Interviewer: Which surface does this 69-residue minibinder cover on its target, the UPF0276 protein EPO01_05830 from Pseudomonadota?

The target sequence is: MPRHATATGAGIGLRSPHAAQLLERRPPLAFLETHSENHFGRGGRGWEQLLRIRACWPLSLHGVGLSIGSADPLDRAHLDELAALVEALDPILVSEHLCWSSVGGIHANDLLPLPYTEEALDHVVARVQQVQDRLGRRLLLENVSSYVEFAHSTIPEPEFLSAVARRSGCGLLLDVNNVHVSARNHGFDPLGYLQAVPADAVAEYHLAGHVARRIELDDGSSAELLIDTHSRPVDEAVWALYACALALIGPRPTLIEWDADLPPLDTLLAEAAHAQALLDDGPRRPARPGRTQETPHAWAA

The starting binder is: MSKQEQIIKKLIKEIKDEEIKELLEELVELRNNPSHSEIEKFNKSAYKVLKKIPEDIYDLVILILKLIL

Co-folded model of the target and the binder:
């Protein structure tokens, strides 16, 4: 039976400055996404406002704090709060990151990458399975931005994600901005990344902006480092890469994500409308030449 | 060497806290050793940094960690 995805469309991140305007204006969005950890208290006027929003739109829960890639055991209290939130909100999607963000009780204010080794793969698979067992549902795992050359990595990131999805049954959240940022910082081909991602496992896209930082090196030259701030409009190159993802992987729920320097609501709505236009113009296509869905993906060099 | 390594070294030079600088340099050495790719070893080394980051250089140190890891 084909899935009728009323959430197959463009959505925006739900941020507190915009919540009242969303309820008043009721713009035509396919869904809203909110950070799970912001709602663990589940009380007061903020919670009441979230419930009113949930009555109007499907919600996606996006987590930043489970730290699935850390050596520490998963935080049981965090999992219990997440499970309670999932039960209360009945979200269409629940996601986390392929990262670590805490160790030894200390929380970083960022999503830190991990080495892609066979040991890390076993570890991540086990932790994703624990989350899914606790929640009784599928989790989506998101790629983060990477700055590191993988000369010593034994598993390319798309292959790593594919193995996690296959072994744990999780889905993937493909952050197209993070692919772009990683490709520019590492020097790999972002189209090769998209071709290698397991299309059937992808259940959501994120689009966001980034900034460039110029660094003057000791030899007098300069280098550019892209930083995934999610604090700028979606870049033209990211829009182009998103169009490629739609052609190679197909349409999925797509989020416009702003984490900082939040713009007016109309700016987010305009970006969501742009994504929606691309979703409407991108009919489903056959698999791209040179790839099969039944075999492990080969990586573009 | 690589442009990435040059960026890491440049940013570490900007750190004035000598204890943090030393810990970051140790982490760079760990990253460059292929036999030290275990999650627990990375977490333990990063924990030493995270535990001690002065508030006024927090964002710079986190950026450096993202480059090293």
């Amino acid at each position: 039976m084909p899935r009728h995805a009323t959430a197959t469309g463009a959505g925006i991140g739900l941020r507190s400055p915009h919540a009242a305007q969303l309820l008043e204006r009721r713009p035509p969005l396919a869904f809203l996404e909110t950070h799970s950890e912001n709602h663990f208290g589940r009380g007061g006027r903020g919670w009441e406002q979230l419930l009113r929003i949930r009555a109007c739109w499907p919600l996606s829960l996006h987590g930043v704090g489970l730290s699935i890639g850390s050596a520490d055991p998963l935080d049981r209290a965090h999992l219990d709060e997440l499970a309670a939130l999932v039960e209360a909100l009945d979200p269409i999607l629940v996601s986390e990151h392929l990262c670590w963000s805490s160790v030894g009780g200390i929380h970083a204010n960022d999503l830190l990458p991990l080495p892609y080794t066979e040991e890390a793969l076993d570890h991540v698979v086990a932790r994703v399975q624990q989350v899914q067992d606790r929640l009784g549902r599928r989790l989506l795992l998101e790629n983060v931005s990477s700055y590191v050359e993988f000369a010593h990595s034994t598993i390319p990131e798309p292959e790593f994600l594919s193995a996690v999805a296959r072994r744990s049954g999780c889905g993937l959240l493909l952050d197209v901005n993070n692919v772009h940022v990683s490709a520019r910082n590492h020097g790999f081909d972002p189209l090769g990344y998209l071709q290698a991602v397991p299309a059937d496992a992808v259940a959501e896209y994120h689009l966001a902006g980034h900034v460039a930082r110029r660094i003057e090196l000791d030899d007098g030259s300069s280098a550019e480092l892209l930083i995934d701030t999610h604090s700028r409009p979606v870049d033209e190159a990211v829009w182009a890469l998103y169009a490629c993802a739609l052609a190679l992987i197909g349409p999925r729920p797509t989020l416009i994500e702003w984490d900082a320097d939040l713009p007016p609501l109309d700016t987010l709505l305009a970006e969501a409308a742009h994504a929606q236009a691309l979703l409407d113009d991108g009919p489903r296509r056959p698999a791209r030449p040179g790839r099969t869905q039944e075999t492990p993906h080969a990586w573009a060099a | 060497m690589s442009k990435q390594e040059q960026i890491i070294k440049k940013l570490i030079k900007e750190i004035k806290d000598e204890e943090i600088k030393e810990l970051l340099e140790e982490l760079v050495e760990l990253r460059n050793n292929p036999s030290h790719s275990e999650i627990e070893k990375f977490n333990k080394s990063a924990y030493k940094v995270l535990k001690k980051i002065p508030e006024d250089i927090y964002d710079l140190v986190i950026l450096i960690l993202k480059l090293i890891l």

Designer: Largely loops, with a neighboring helix and strands. Binder helix 3 lies across target S70, A71, W100 and V103 and reaches H123. Helix 4 meets target D110, L112 and Y147, while helix 1 covers the region from I215 to A223. All structures and binding outcomes here are computed, not measured.

Interviewer: The starting binder is our incumbent, the best design so far. Does the K3L mutant retain less affinity?

Designer: No, it is predicted to retain about the same. In helix 1, lysine rests against target A223, whereas leucine only grazes A223 and L217. That close contact seems dispensable.

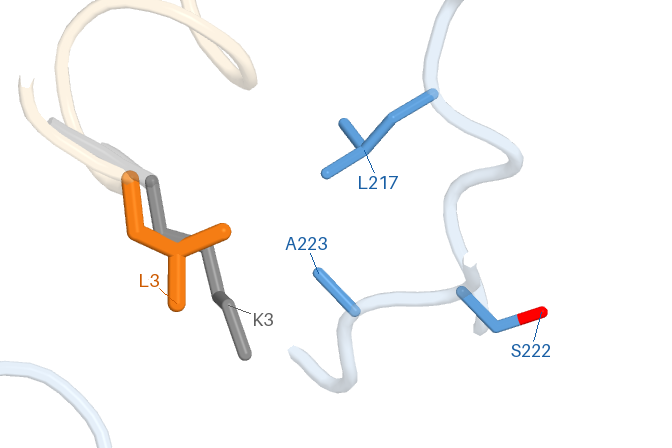
K3L beside target L217 and A223, with the old side chain gray, the new one orange and target residues blue. Only one of the repeated predictions is pictured each time, with dashes for its possible hydrogen bonds; the description keeps to bonds found in a majority of the models.

Interviewer: What happens to binding with Q4L?

Designer: Predicted binding is roughly unchanged. This helix 1 position trades target V148 for H186. Binder L65 gains packing while L11, E40 and L63 lose some, with no net benefit.

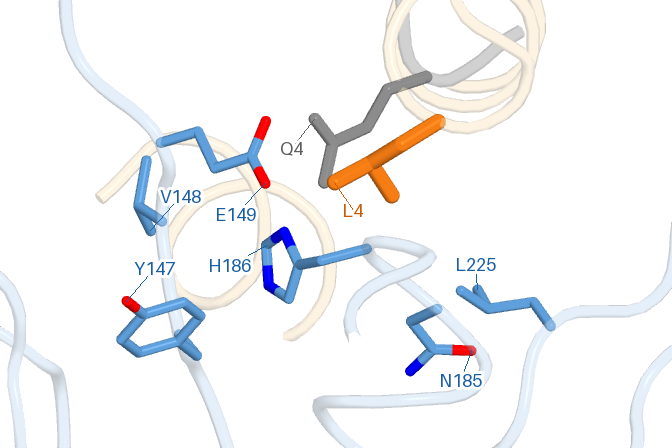
Q4L with target V148, N185 and H186.

Interviewer: Is Y58H better, worse or the same?

Designer: About the same, by prediction. The helix 4 tyrosine brushes target H107, A108 and N109, and histidine brushes only A108. A smaller aromatic ring appears adequate.

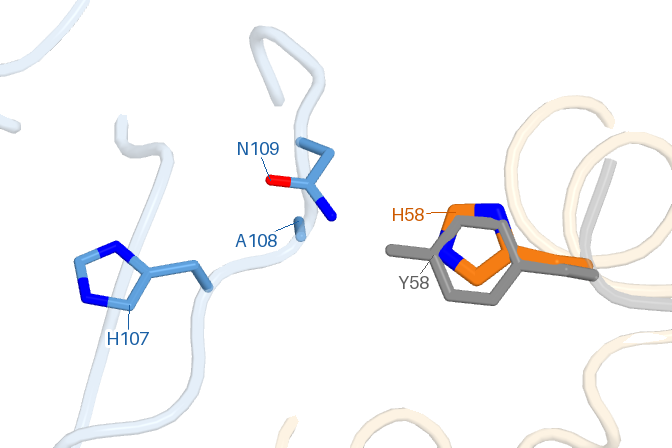
Y58H beside target H107, A108 and N109.

Interviewer: Suppose someone swaps in Y58S. Is that an upgrade?

Designer: No, a large predicted downgrade. Serine has no lasting contact with that target loop. Losing such light contacts hardly explains the drop, but since histidine is tolerated, a ring may supply bulk that supports this part of the binder.

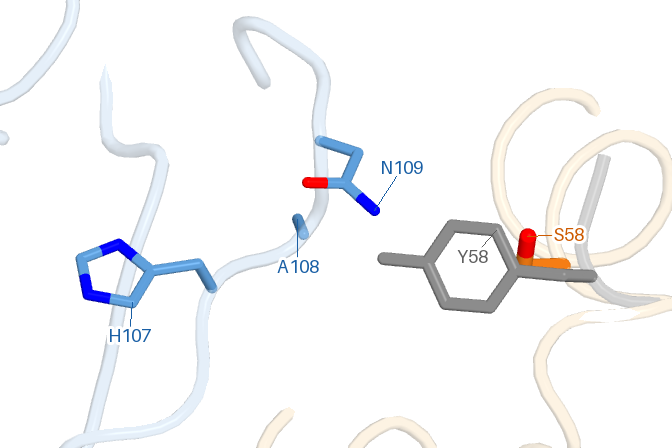
Y58S beside target H107, A108 and N109.

Interviewer: What is the expected outcome of L65F?

Designer: Likely impaired relative to the incumbent. Leucine in helix 4 makes no consistent target contact, while phenylalanine reaches target W100 and L112. However, binder E40 and L63 lose their packing against target A71 and R213, so the ring may unsettle the fit elsewhere.

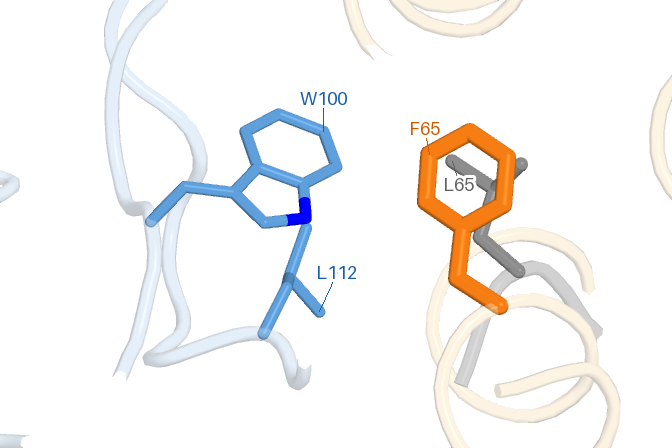
L65F with target W100 and L112.

Interviewer: Any binding penalty from E14D?

Designer: None predicted, and no bonus either. Neither acid engages the target steadily from this helix 1 position, which may be why shortening it matters little.

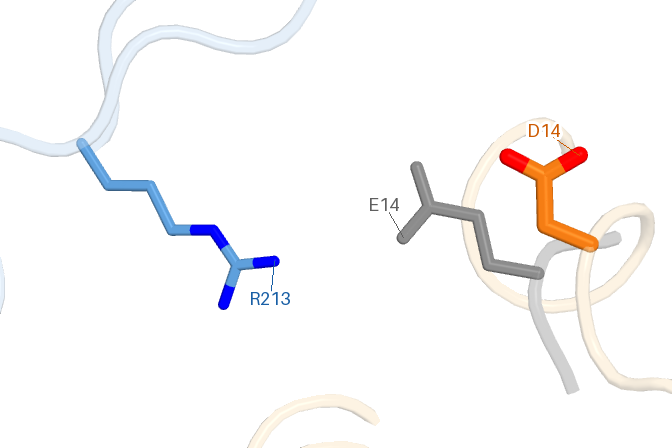
E14D with target R213.

Interviewer: Does N43L retain less affinity than the incumbent?

Designer: Yes, far less is predicted. The helix 3 asparagine sits against target S70, A71 and V103 and hydrogen-bonds to the A71 backbone. Leucine's side chain cannot make that bond, a plausible cause, but the mutant cannot be placed reliably on the target, so its contacts are unknown.

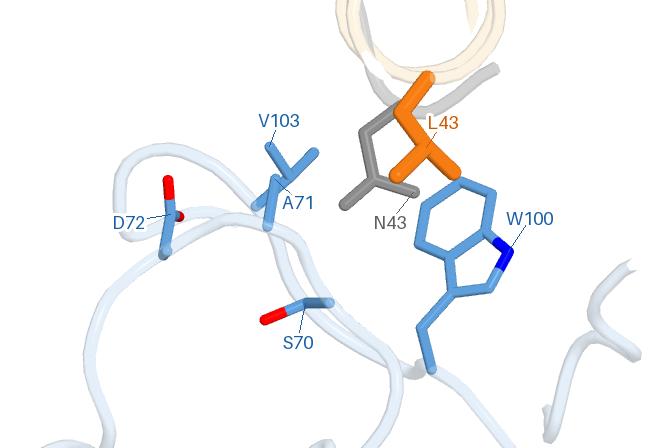
N43L among target S70, A71 and V103.

Interviewer: What happens if we go with L50V?

Designer: Modelled binding gets much weaker. Leucine in helix 3 leans on target W100, whereas the shorter valine meets A108 instead, and binder N43, Y47 and K66 each lose some packing. Leucine's reach probably matters, and valine also suits helices less well.

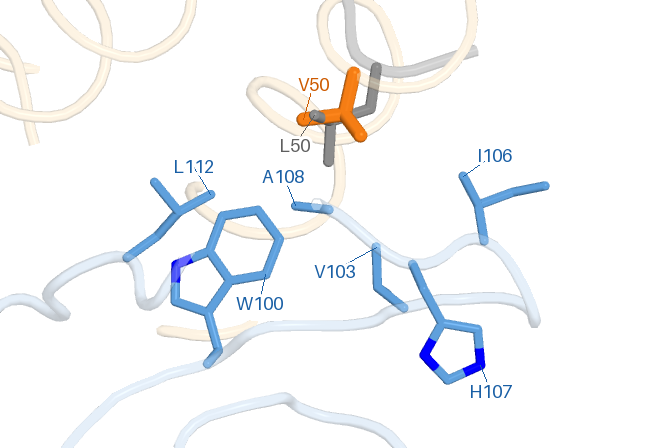
L50V with target W100, I106 and A108.

Interviewer: Is K51R better, worse or the same for binding?

Designer: Computed binding is about the same. Lysine in helix 3 lies against target I106, which arginine only skims. The positive charge stays, and the larger end group finds no new partner.

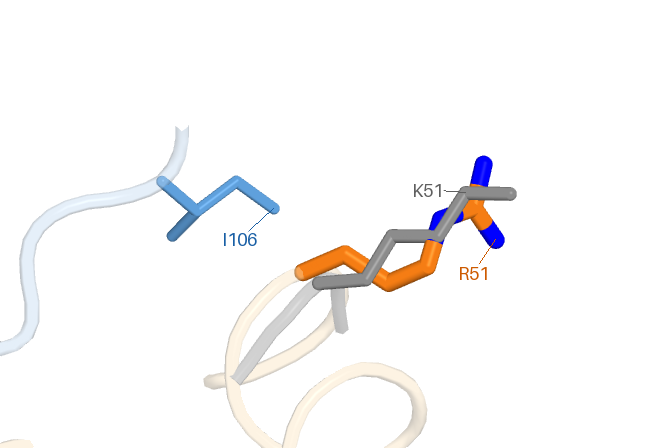
K51R beside target I106.

Interviewer: Would L69F be an upgrade?

Designer: No, the prediction is more of a wash. The binder's last residue keeps target P113 but exchanges W100 and L112 for F150, apparently an even trade of hydrophobic surfaces. The starting binder remains the incumbent.

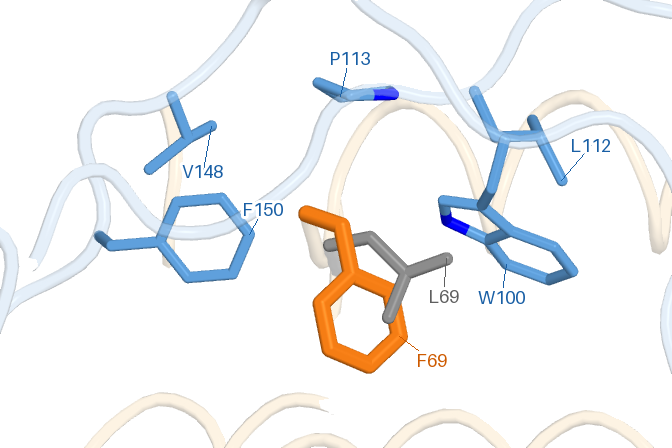
L69F among target W100, L112, P113 and F150.

Interviewer: What should we expect from N43Q?

Designer: Likely improved binding, so this mutant becomes the incumbent. Glutamine keeps the hydrogen bond to the target's A71 backbone, adds another to the G69 backbone, and nestles against S70 and W100. Its extra methylene seems to bring the amide within better reach of the loop, although binder F42 loses touch with target P115.

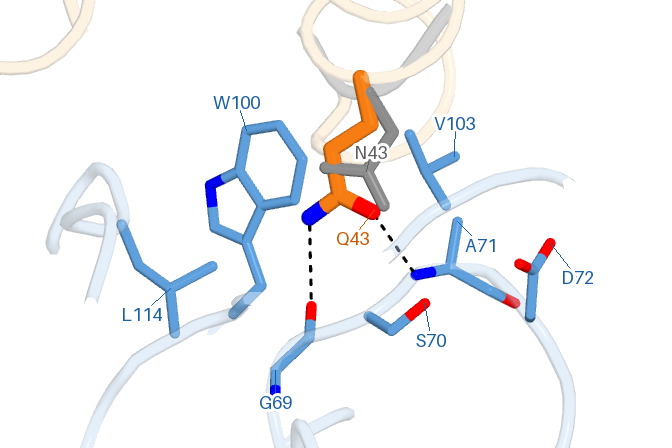
N43Q with target G69, S70, A71 and W100.

Interviewer: Any penalty from adding I39H?

Designer: Yes, a predicted penalty. In the incumbent, this helix 3 isoleucine fits against target A120 and H123, while histidine keeps only H123. Binder E38 also comes close to the like-charged target E119. Poorer packing and repulsion could both contribute.

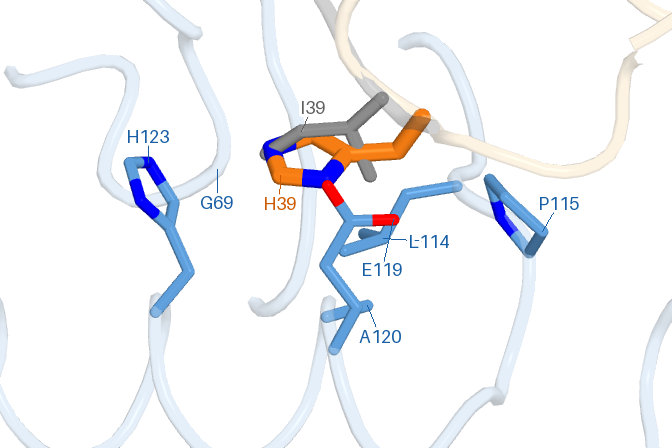
I39H beside target E119, A120 and H123.

Interviewer: Does R31M retain less affinity than the incumbent?

Designer: No, it is predicted to hold more, and it is carried forward with N43Q. Arginine in helix 2 hydrogen-bonds to the backbone of target E149, whereas methionine lies against F150. Binder F42 now meets target W100 and P115, and binder S37 also reaches P115. Some contacts go elsewhere, including binder K66's hydrogen bond to target Y147, but the added nonpolar packing appears to outweigh them.

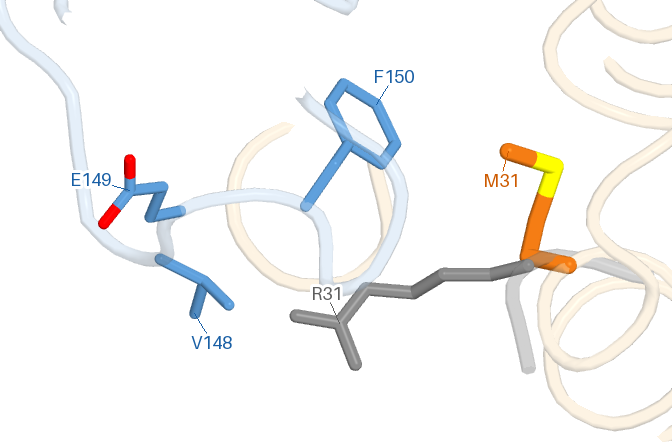
R31M with target V148, E149 and F150.

Interviewer: What happens to binding with L67I?

Designer: Nothing much, according to the prediction. Both side chains reach from helix 4 to target Y147 and L225. Isoleucine also touches V148, without evident benefit, so leucine stays.

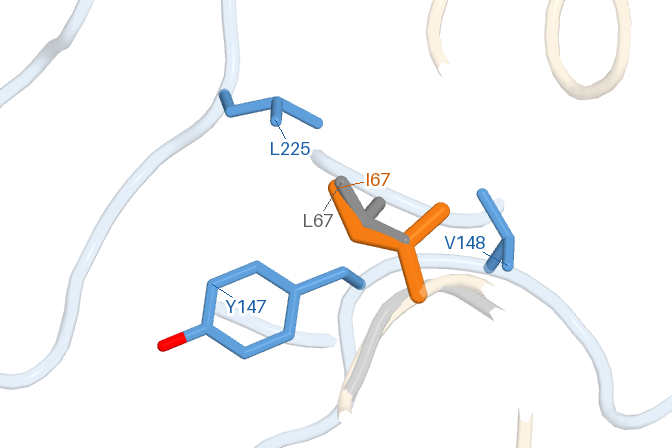
L67I among target Y147, V148 and L225.

Interviewer: Is Y47K better, worse or the same as the incumbent?

Designer: Better, by prediction, and it joins N43Q and R31M. Lysine in helix 3 preserves tyrosine's contacts with target V103, G104 and I106 and adds a hydrogen bond to the G104 backbone. Its hydrocarbon stem apparently stands in for the ring while its amine serves as a donor. Binder L50 also gains contact with target A108.

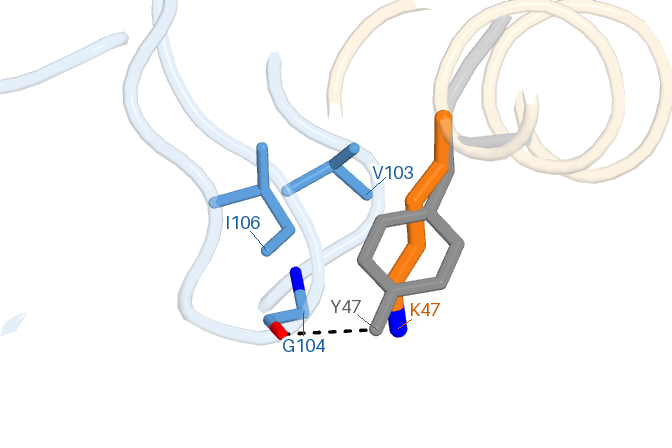
Y47K beside target V103, G104 and I106.

Interviewer: Suppose someone now swaps in Q43L. An upgrade?

Designer: No, a large computed downgrade. Leucine still touches target S70, A71 and W100, but the hydrogen bonds to the G69 and A71 backbone disappear, as does binder I39's backbone bond to target E119. Together with N43L, this suggests that nonpolar packing cannot replace an amide here.

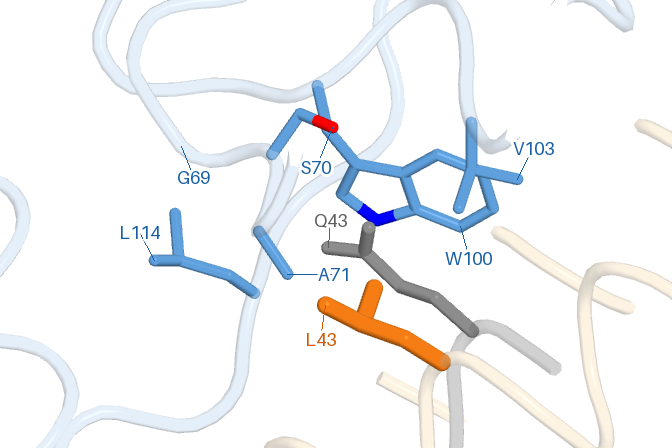
Q43L with target G69, S70, A71 and W100.

Interviewer: What is the expected outcome of K10Q?

Designer: Likely comparable to the incumbent, which stays. In helix 1, lysine touches target I215 and forms a salt bridge with D218. Glutamine keeps I215, adds L217 and hydrogen-bonds to D218, which may compensate for the lost charge pairing.

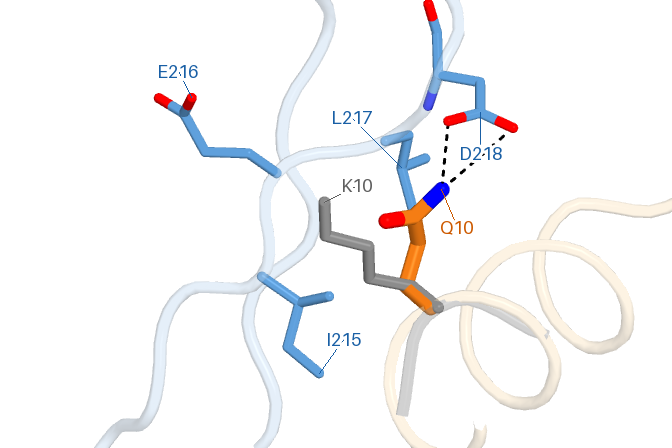
K10Q beside target I215, L217 and D218.

Interviewer: Which design is best overall?

Designer: R31M/N43Q/Y47K, whose predicted binding is far better than the starting binder's and whose interface is modelled with confidence.

Its sequence is: MSKQEQIIKKLIKEIKDEEIKELLEELVELMNNPSHSEIEKFQKSAKKVLKKIPEDIYDLVILILKLIL

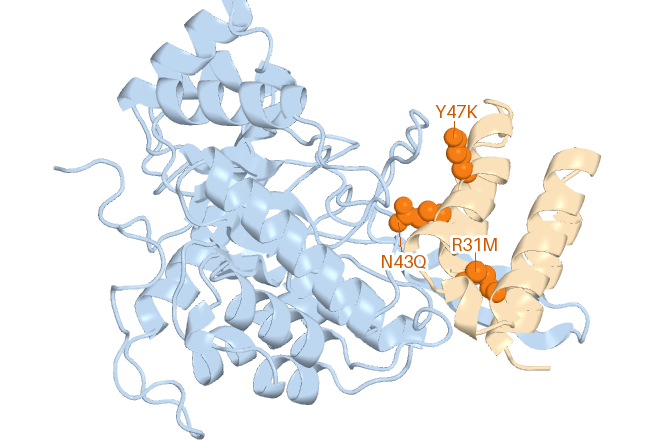
The whole final complex, with the target pale blue, the binder pale orange and the R31M/N43Q/Y47K side chains as orange spheres.

Interviewer: What does this target want from a binder?

Designer: The predictions favor hydrogen bonds to its loop backbones, surrounded by hydrophobic packing, with binder helix 3 carrying much of the interface. They favor an amide at position 43, with glutamine reaching target G69 and A71, and lysine at 47 bonding to target G104. For packing, they prefer leucine at 50 against target W100, isoleucine at 39 against A120 and H123, and methionine at 31 against F150. Binder position 58 seems to need a ring, either tyrosine or histidine.

Binder K66 and K13 form modelled salt bridges with target D110 and D218, though no mutant tests their importance. Binder positions 3, 4, 10, 14, 51, 67 and 69 each tolerate the mutation tried, without gain. The predictions argue against leucine at 43, valine at 50 and serine at 58 most strongly, and also against histidine at 39 and phenylalanine at 65, even though that phenylalanine makes new contacts.